The target is the ankyrin repeat-containing domain protein from Petromyces alliaceus.

Target sequence: MRSLYLAAYNGHESTVRLLLGHGATIGTEWRCLKDIGRSGNSGIIMAFVEACSSITDETHRKWALENLWGDM

Starting minibinder sequence: SGMRRIKNVLIEEIEKGGLASERIRRRAKRVLRSVTSNDDLARVALIVVEYEKAVRSGSPALAEEALRRIIAV

Co-folded model of the target and the binder:
């Protein structure tokens, strides 16, 4: 599991934002994204929404956001 | 649903920002509550990111502009 998602799972918002600021990216880890969206951690969810806004490919960006909040 | 959870997160973000007027914040939250499509929610979520940046930078004008874009969704 990548450090980004491990920090997010543990609720470490400052670590999540630090890793994103150093170039960590949203990949294809759809289950991890769904888990973060389900966590209810508003700060971490907003950090991931902001990271998604950096994805230049529109299809990938929409896919990432949908996994962050989509129903199972 | 996940949509409802994310809406609540976004609404909370709009509420805690204090630079835009109460009237425009209330209007933006009302529009956000009414969103029913994933595409519209994605557009609003990205605008809320810009709103957060405007609040952090201390710019009431940019904060209100972001909220007006939410209202126009």
């Amino acid at each position: 599991m990548r450090s980004l998602y491990l920090a997010a799972y543990n609720g470490h918002e400052s670590t999540v934002r630090l890793l994103l600021g150093h170039g960590a990216t949203i990949g294809t880890e759809w289950r991890c994204l769904k888990d973060i969206g389900r966590s209810g951690n508003s700060g971490i969810i907003m950090a991931f929404v902001e990271a998604c806004s950096s994805i230049t490919d529109e299809t990938h960006r929409k896919w990432a956001l949908e996994n962050l909040w989509g129903d199972m | 649903s996940g949509m409802r959870r994310i809406k609540n997160v976004l609404i909370e973000e709009i509420e805690k920002g204090g630079l835009a007027s109460e009237r425009i914040r209330r209007r933006a939250k009302r529009v956000l509550r009414s969103v029913t499509s994933n595409d519209d929610l994605a557009r609003v979520a990205l605008i809320v990111v810009e709103y957060e940046k405007a609040v952090r930078s201390g710019s009431p004008a940019l904060a209100e502009e972001a909220l007006r874009r939410i209202i126009a969704v």

All structures and binding effects described here, however plausible, are computed predictions and not measurements.

## Mutant 1

Problem: Binder Ala42, in helix 3, rests against the target's Trp69. What does A42E do?

Solution: It is predicted to weaken binding, so the starting design remains the baseline. The mutant cannot be placed reliably on the target, leaving no contacts to explain why.

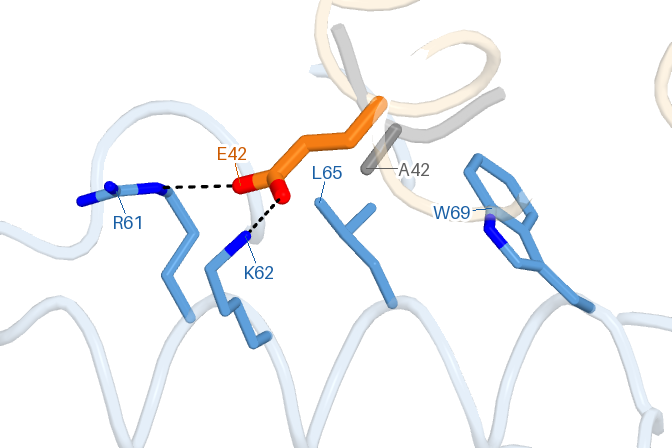
A42E is shown near target Arg61, Lys62, Leu65 and Trp69, with the old side chain gray, the new one orange and target residues blue. Throughout, dashed lines are the polar contacts of just the one model drawn; the description keeps to bonds found in a majority of the models.

## Mutant 2

Problem: Binder Glu13, in helix 1, lies against target Met46. How does E13M fare?

Solution: The mutation is predicted to be deleterious and is dropped. Pairing two methionines seems chemically reasonable, but the modelled complex is too uncertain to interpret.

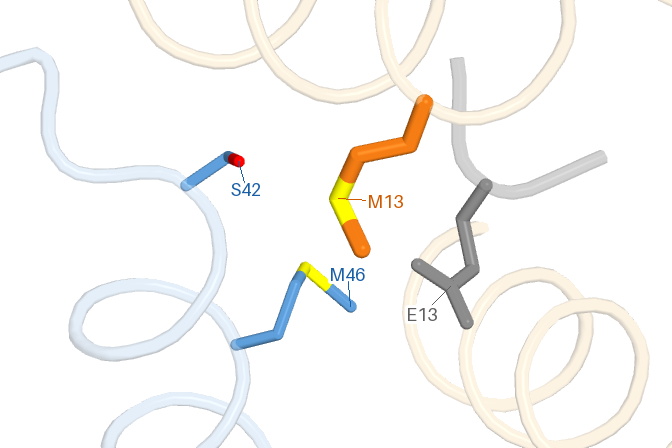
E13M is shown with target Ser42 and Met46.

## Mutant 3

Problem: Binder Gly18 sits in a loop with no lasting target contact, while Ala42 touches target Trp69. What follows from G18E+A42E?

Solution: The pair is predicted to be neutral and is not kept. Glu18 stays free, while Glu42 forms salt bridges with target Arg61 and Lys62 and lies against Leu65 and Trp69. Binder Asn38 also reaches that tryptophan. These attractive contacts bring no clear gain.

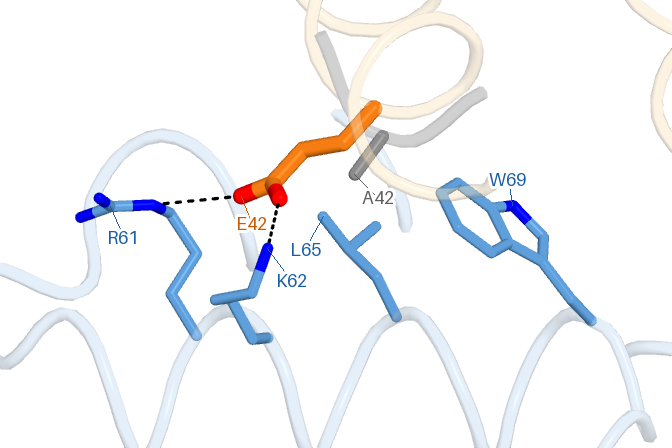
A42E is shown with target Arg61, Lys62, Leu65 and Trp69.

## Mutant 4

Problem: Binder Ile6, in helix 1, contacts target Trp69, and Ala45, in helix 3, grazes target Val49 and Trp69. What is the effect of I6V+A45S?

Solution: This mutant is inferior by the score and is discarded. No dependable binding geometry emerges. Less nonpolar surface near the tryptophan is a possible cause, but neither mutation is tested alone.

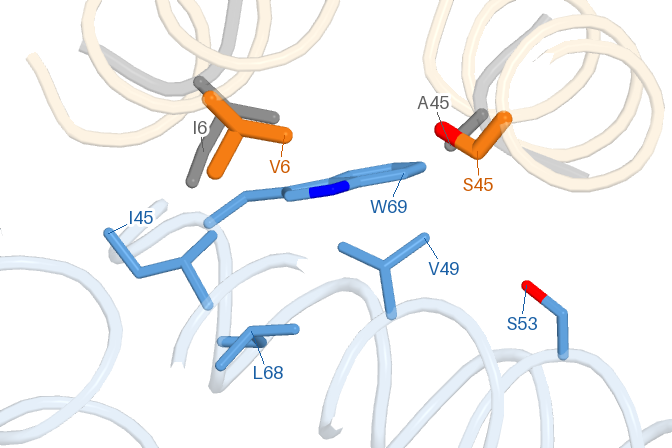
I6V+A45S is shown with target Ile45, Val49, Ser53, Leu68 and Trp69.

## Mutant 5

Problem: In binder helix 3, Ala42 meets target Trp69, and Glu52 sits near the like charge of target Glu50. What happens with A42E+E52N?

Solution: Binding is predicted to strengthen greatly, and this becomes the baseline. Glu42 makes a salt bridge with target Lys62 and contacts Leu65 and Trp69, while Asn52 only brushes target Met46 and Glu50. Since A42E alone is unfavorable, relief of charge repulsion at position 52 probably matters, perhaps together with the new bridge.

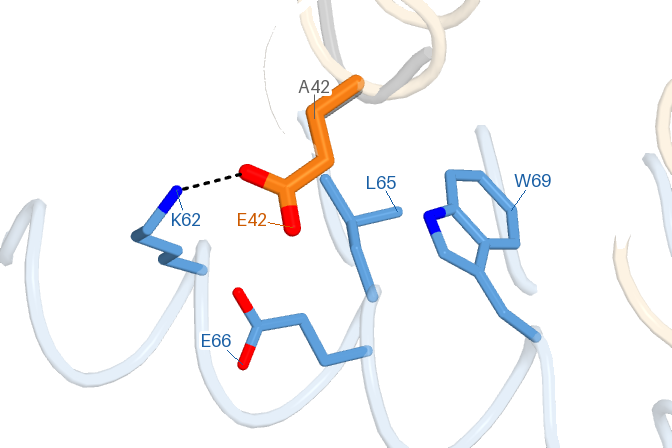
A42E is shown with target Lys62, Leu65, Glu66 and Trp69.

## Mutant 6

Problem: Binder Ala45 now touches target Trp69, and neighboring Leu46 rests on target Ser53 and Arg61. How does A45E+L46M compare?

Solution: It is predicted to weaken binding and is set aside. Glu45 contacts target Val49 and hydrogen-bonds to Trp69, but Met46 keeps only a glancing contact with target Arg61. Partly burying a charge, or losing the leucine's fit, may outweigh the new bond.

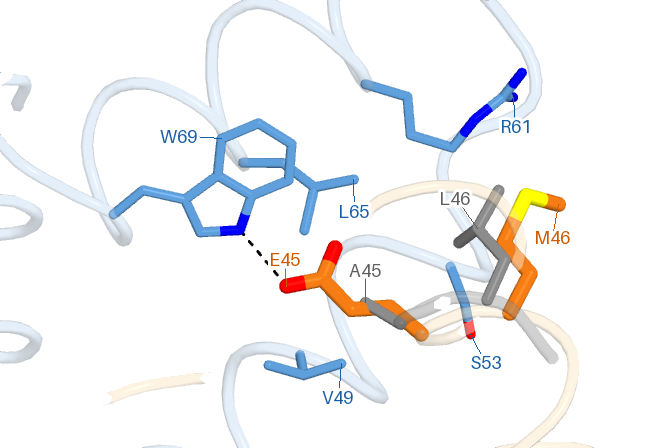
A45E+L46M is shown with target Val49, Ser53, Arg61, Leu65 and Trp69.

## Mutant 7

Problem: Binder Glu12, in helix 1, hydrogen-bonds to target Ser42, and Leu41, in helix 3, leans on target Trp69. What does E12M+L41F change?

Solution: The predicted effect is neutral, and the baseline stands. Phe41 still meets the tryptophan, Met12 has no stable partner, and binder Val49 parts from target Ser53. The hydrogen bond may be dispensable, unless the mutations offset each other.

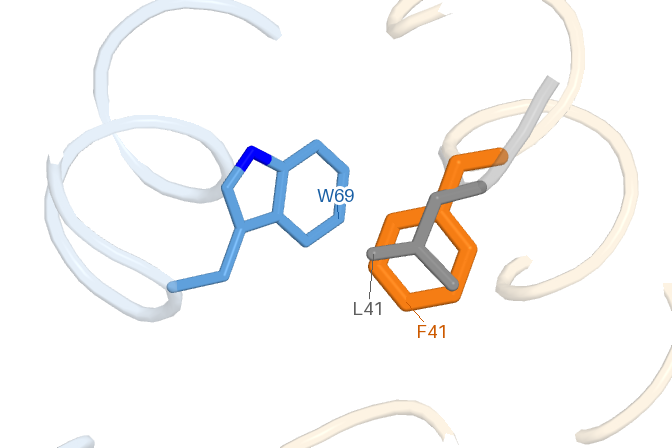
L41F is shown with target Trp69.

## Mutant 8

Problem: Binder Leu10, in helix 1, contacts target Met46, while Glu42 pairs with target Lys62 and touches Leu65 and Trp69. What comes of L10M+E42N?

Solution: It is level by the score and is not adopted. Asn42 retains target Leu65 and hydrogen-bonds to Glu66 and Trp69, possibly making up for the salt bridge. Met10 only skims target Met46, which binder Val48 now reaches. Binder Leu46 loses target Arg61, and binder Val49 loses target Ser53.

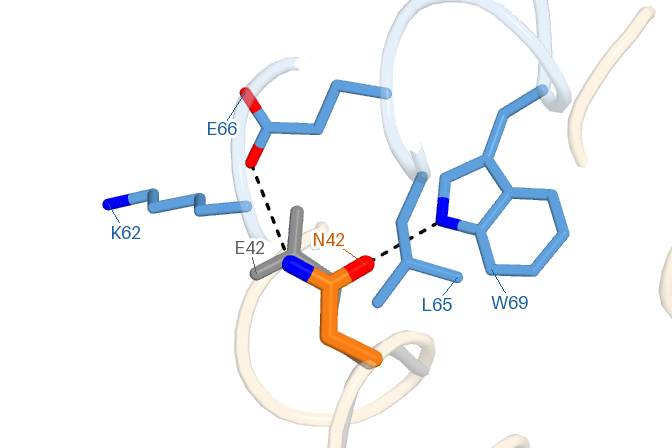
E42N is shown with target Lys62, Leu65, Glu66 and Trp69.

## Mutant 9

Problem: Binder Ser59 is a loop residue without a regular target partner. Does S59D matter?

Solution: The mutation is predicted to be neutral and is left out. Asp59 finds no partner either, so its charge is probably too remote to count.

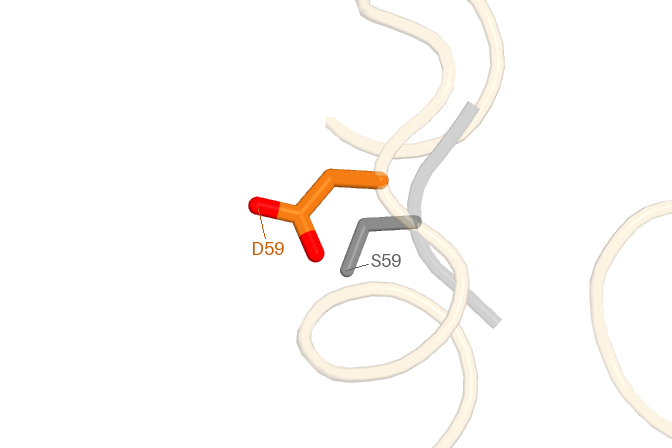
S59D is shown, with no target residue near enough to draw.

## Mutant 10

Problem: Binder Thr36, also in a loop, makes no consistent target contact. What about T36V?

Solution: Predicted binding is essentially unchanged, so Thr36 stays. Valine swaps a hydroxyl for a methyl group, likely with little consequence because it too lies off the interface.

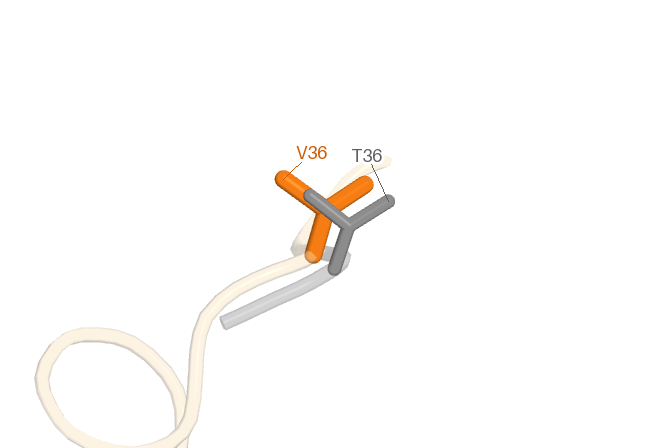
T36V is shown, with no target residue within drawing range.

## Mutant 11

Problem: Binder Met3, early in helix 1, grazes target Trp69, and loop residue Gly17 has no lasting contact. How does M3K+G17S perform?

Solution: The pair is predicted to be beneficial and joins the baseline. Lys3 lies against target Asp71 and forms a salt bridge, while Ser17 remains unengaged. The charge pair is the likelier explanation, though a loop effect cannot be excluded.

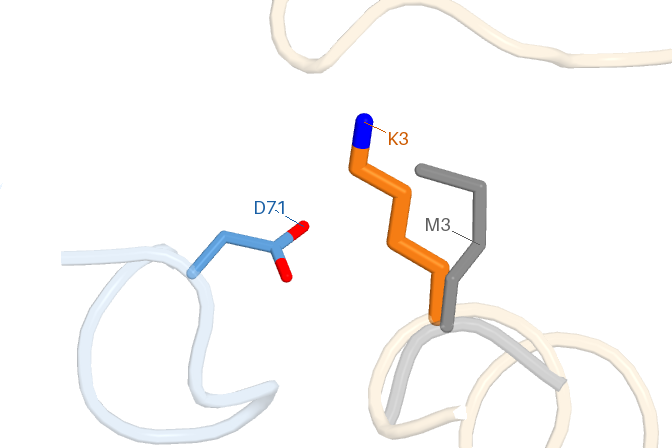
M3K is shown with target Asp71.

## Mutant 12

Problem: Binder Arg5, in helix 1, touches target Arg38, and Arg56, in helix 3, forms a salt bridge with target Glu50. What results from R5Q+R56K?

Solution: The prediction is neutral, and neither mutation is retained. Gln5 keeps the arginine contact, Lys56 loses the bridge, and binder Lys3 gains packing and a backbone hydrogen bond with target Trp69. Gains and losses may cancel.

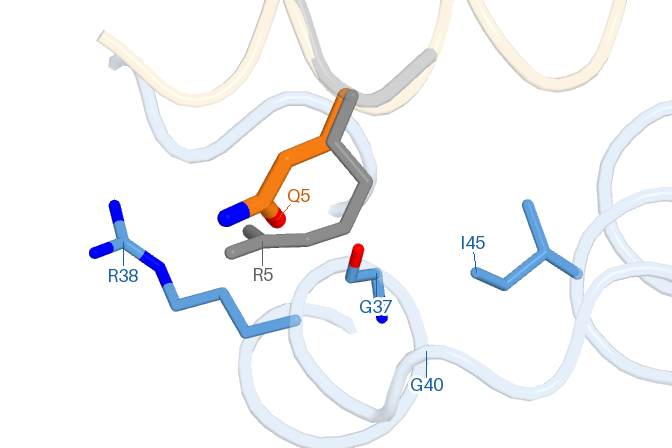
R5Q is shown with target Gly37, Arg38, Gly40 and Ile45.

## Mutant 13

Problem: Binder Ile6 sits against target Trp69. What does I6F do there?

Solution: It is predicted to strengthen binding and is carried forward. Phe6 spans target Ile45, Val49 and Trp69, suggesting that the larger ring fills this hydrophobic patch more fully. Binder Lys3 and Asn38 also settle against the tryptophan, and Asn38 hydrogen-bonds to target Glu66.

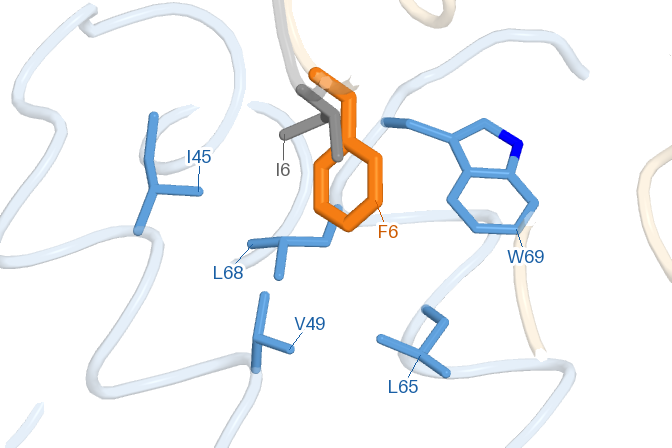
I6F is shown with target Ile45, Val49, Leu65, Leu68 and Trp69.

## Mutant 14

Problem: Binder Asn38, in helix 3, hydrogen-bonds to target Glu66 and lies against both it and Trp69. How does N38V fare?

Solution: It is far inferior by the score and is rejected. Val38 still touches target Glu66 but loses the hydrogen bond and the tryptophan contact. The amide seems important here, since a regained salt bridge from binder Glu42 to target Lys62 does not compensate.

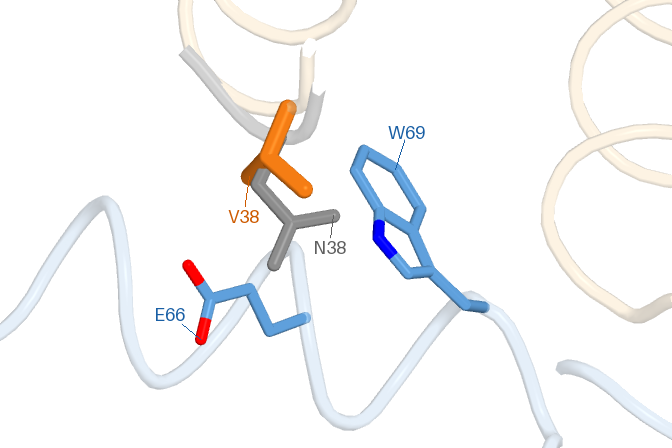
N38V is shown with target Glu66 and Trp69.

## Mutant 15

Problem: Binder Phe6 covers target Ile45, Val49 and Trp69. What happens when F6Y adds a hydroxyl?

Solution: Predicted binding weakens sharply, so Phe6 stays. Tyr6 keeps target Val49 and Trp69 but trades Ile45 for Leu68, and binder Asn38 loses its hydrogen bond to target Glu66. The hydroxyl probably suits this nonpolar patch poorly and displaces the ring.

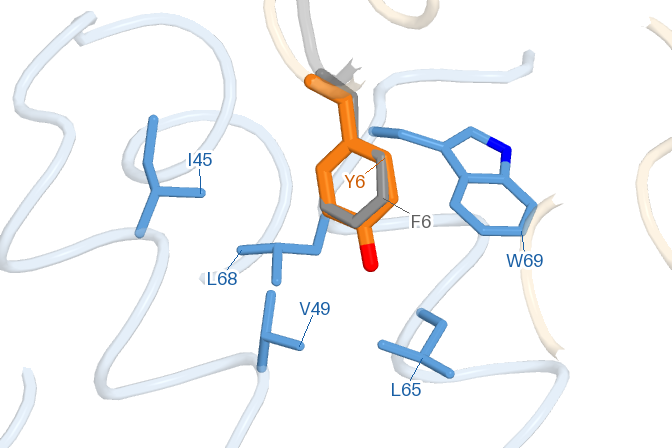
F6Y is shown with target Ile45, Val49, Leu65, Leu68 and Trp69.

## Mutant 16

Problem: Binder Asn38 engages target Glu66 and Trp69, while Ala45 lightly touches target Val49. What is the effect of N38L+A45G?

Solution: The pair is predicted to be strongly deleterious and is dropped. Leu38 contacts target Met72 instead, and Gly45 skims target Met46 and Val49. Binder Glu13 and Lys16 gain hydrogen bonds to target Ser42, but binder Lys3 and Glu42 lose contacts, and binder Arg5 nears the like-charged target Arg38. Loss of the amide, a helix loosened by glycine, or both could be responsible.

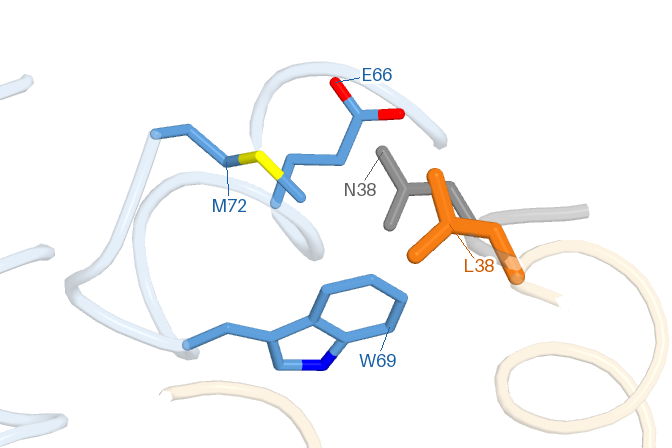
N38L is shown with target Glu66, Trp69 and Met72.

## Mutant 17

Problem: In this baseline, binder Glu42 forms a salt bridge with target Arg61 and rests on Lys62 and Leu65. What does E42Q change?

Solution: It is predicted to be neutral, and Glu42 remains. Gln42 preserves the packing and hydrogen-bonds to the backbone of target Lys62. As with asparagine earlier, a negative charge appears optional here.

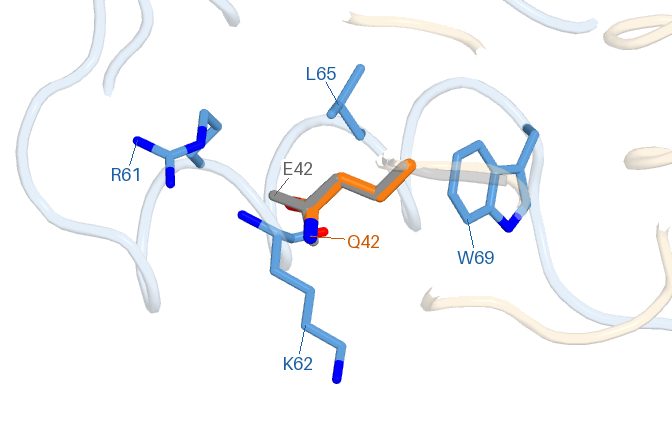
E42Q is shown with target Arg61, Lys62, Leu65 and Trp69.

## Mutant 18

Problem: Binder Leu41 contacts target Trp69, and binder Leu46 contacts target Ser53 and Arg61. How does L41F+L46Q compare?

Solution: By the score it is far inferior, leaving the baseline intact. Phe41 holds the tryptophan, but Gln46 scarcely reaches either partner. Despite new polar contacts elsewhere, binder Phe6 loses target Ile45, and binder Glu12 and Asn38 lose their hydrogen bonds. L41F appeared earlier in a neutral pair, so the polar Gln46 is the likelier cause, though it is not isolated.

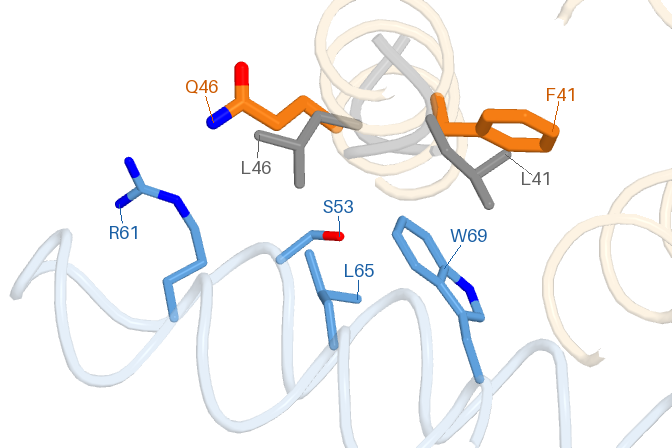
L41F+L46Q is shown with target Ser53, Arg61, Leu65 and Trp69.

## Mutant 19

Problem: Binder Phe6 and Leu41 both touch target Trp69, and Phe6 also reaches target Ile45 and Val49. What follows from F6E+L41S?

Solution: Binding is predicted to weaken greatly, and the mutant is discarded. Glu6 retains only the tryptophan, which Ser41 hardly reaches. The binder shifts, gaining contacts with target Ser42 while its Lys3 and Asn38 leave target Trp69. Removing hydrophobic cover from that ring probably undermines the interface.

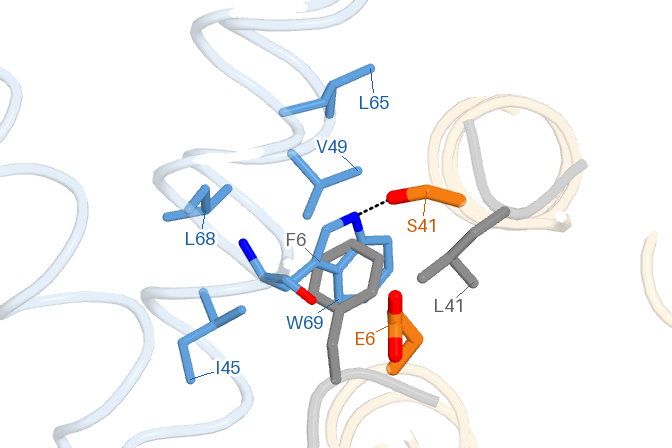
F6E+L41S is shown with target Ile45, Val49, Leu65, Leu68 and Trp69.

## What the target wants

The best design is mutant 13, carrying M3K+I6F+G17S+A42E+E52N. It is far superior to the start by the score, and its interface is predicted with confidence.

Final sequence: SGKRRFKNVLIEEIEKSGLASERIRRRAKRVLRSVTSNDDLERVALIVVEYNKAVRSGSPALAEEALRRIIAV

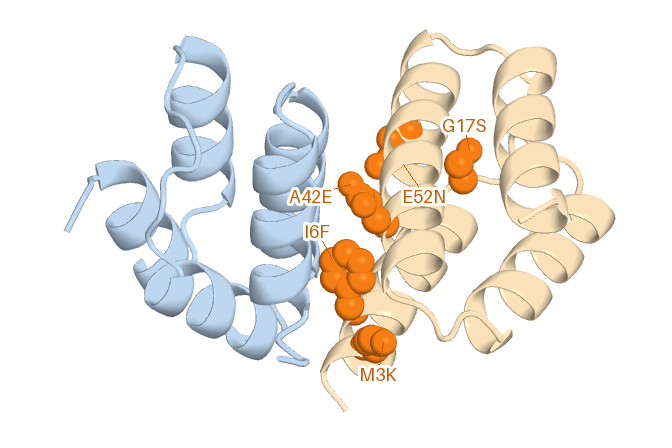
The final complex is shown with the target pale blue, the binder pale orange and side chains that differ from the start as orange spheres.

The predictions favor a binder whose helices 1 and 3 surround target Trp69 and cover the nonpolar patch formed by target Ile45, Met46 and Val49. Phenylalanine is the best residue tried at binder position 6, supported by binder Val9, Leu10, Leu41 and Val49. Asparagine is favored at position 38, where it engages target Glu66 and Trp69. Leucine appears preferable at 46, against target Ser53 and Arg61, although that evidence comes from paired mutations.

Around this core, the favored binder has Lys3 facing target Asp71 and an uncharged residue at 52 near target Glu50. Binder position 42 accepts glutamate or an amide side chain that touches target Leu65 and makes a polar contact. Loop mutations at 36 and 59 make little difference.

The predictions argue against tyrosine at binder position 6 and aliphatic replacements for Asn38. With less certainty, they also disfavor methionine at 13, a charge at 6, serine at 41, replacing Ala45 or Leu46, and an acidic residue at 52.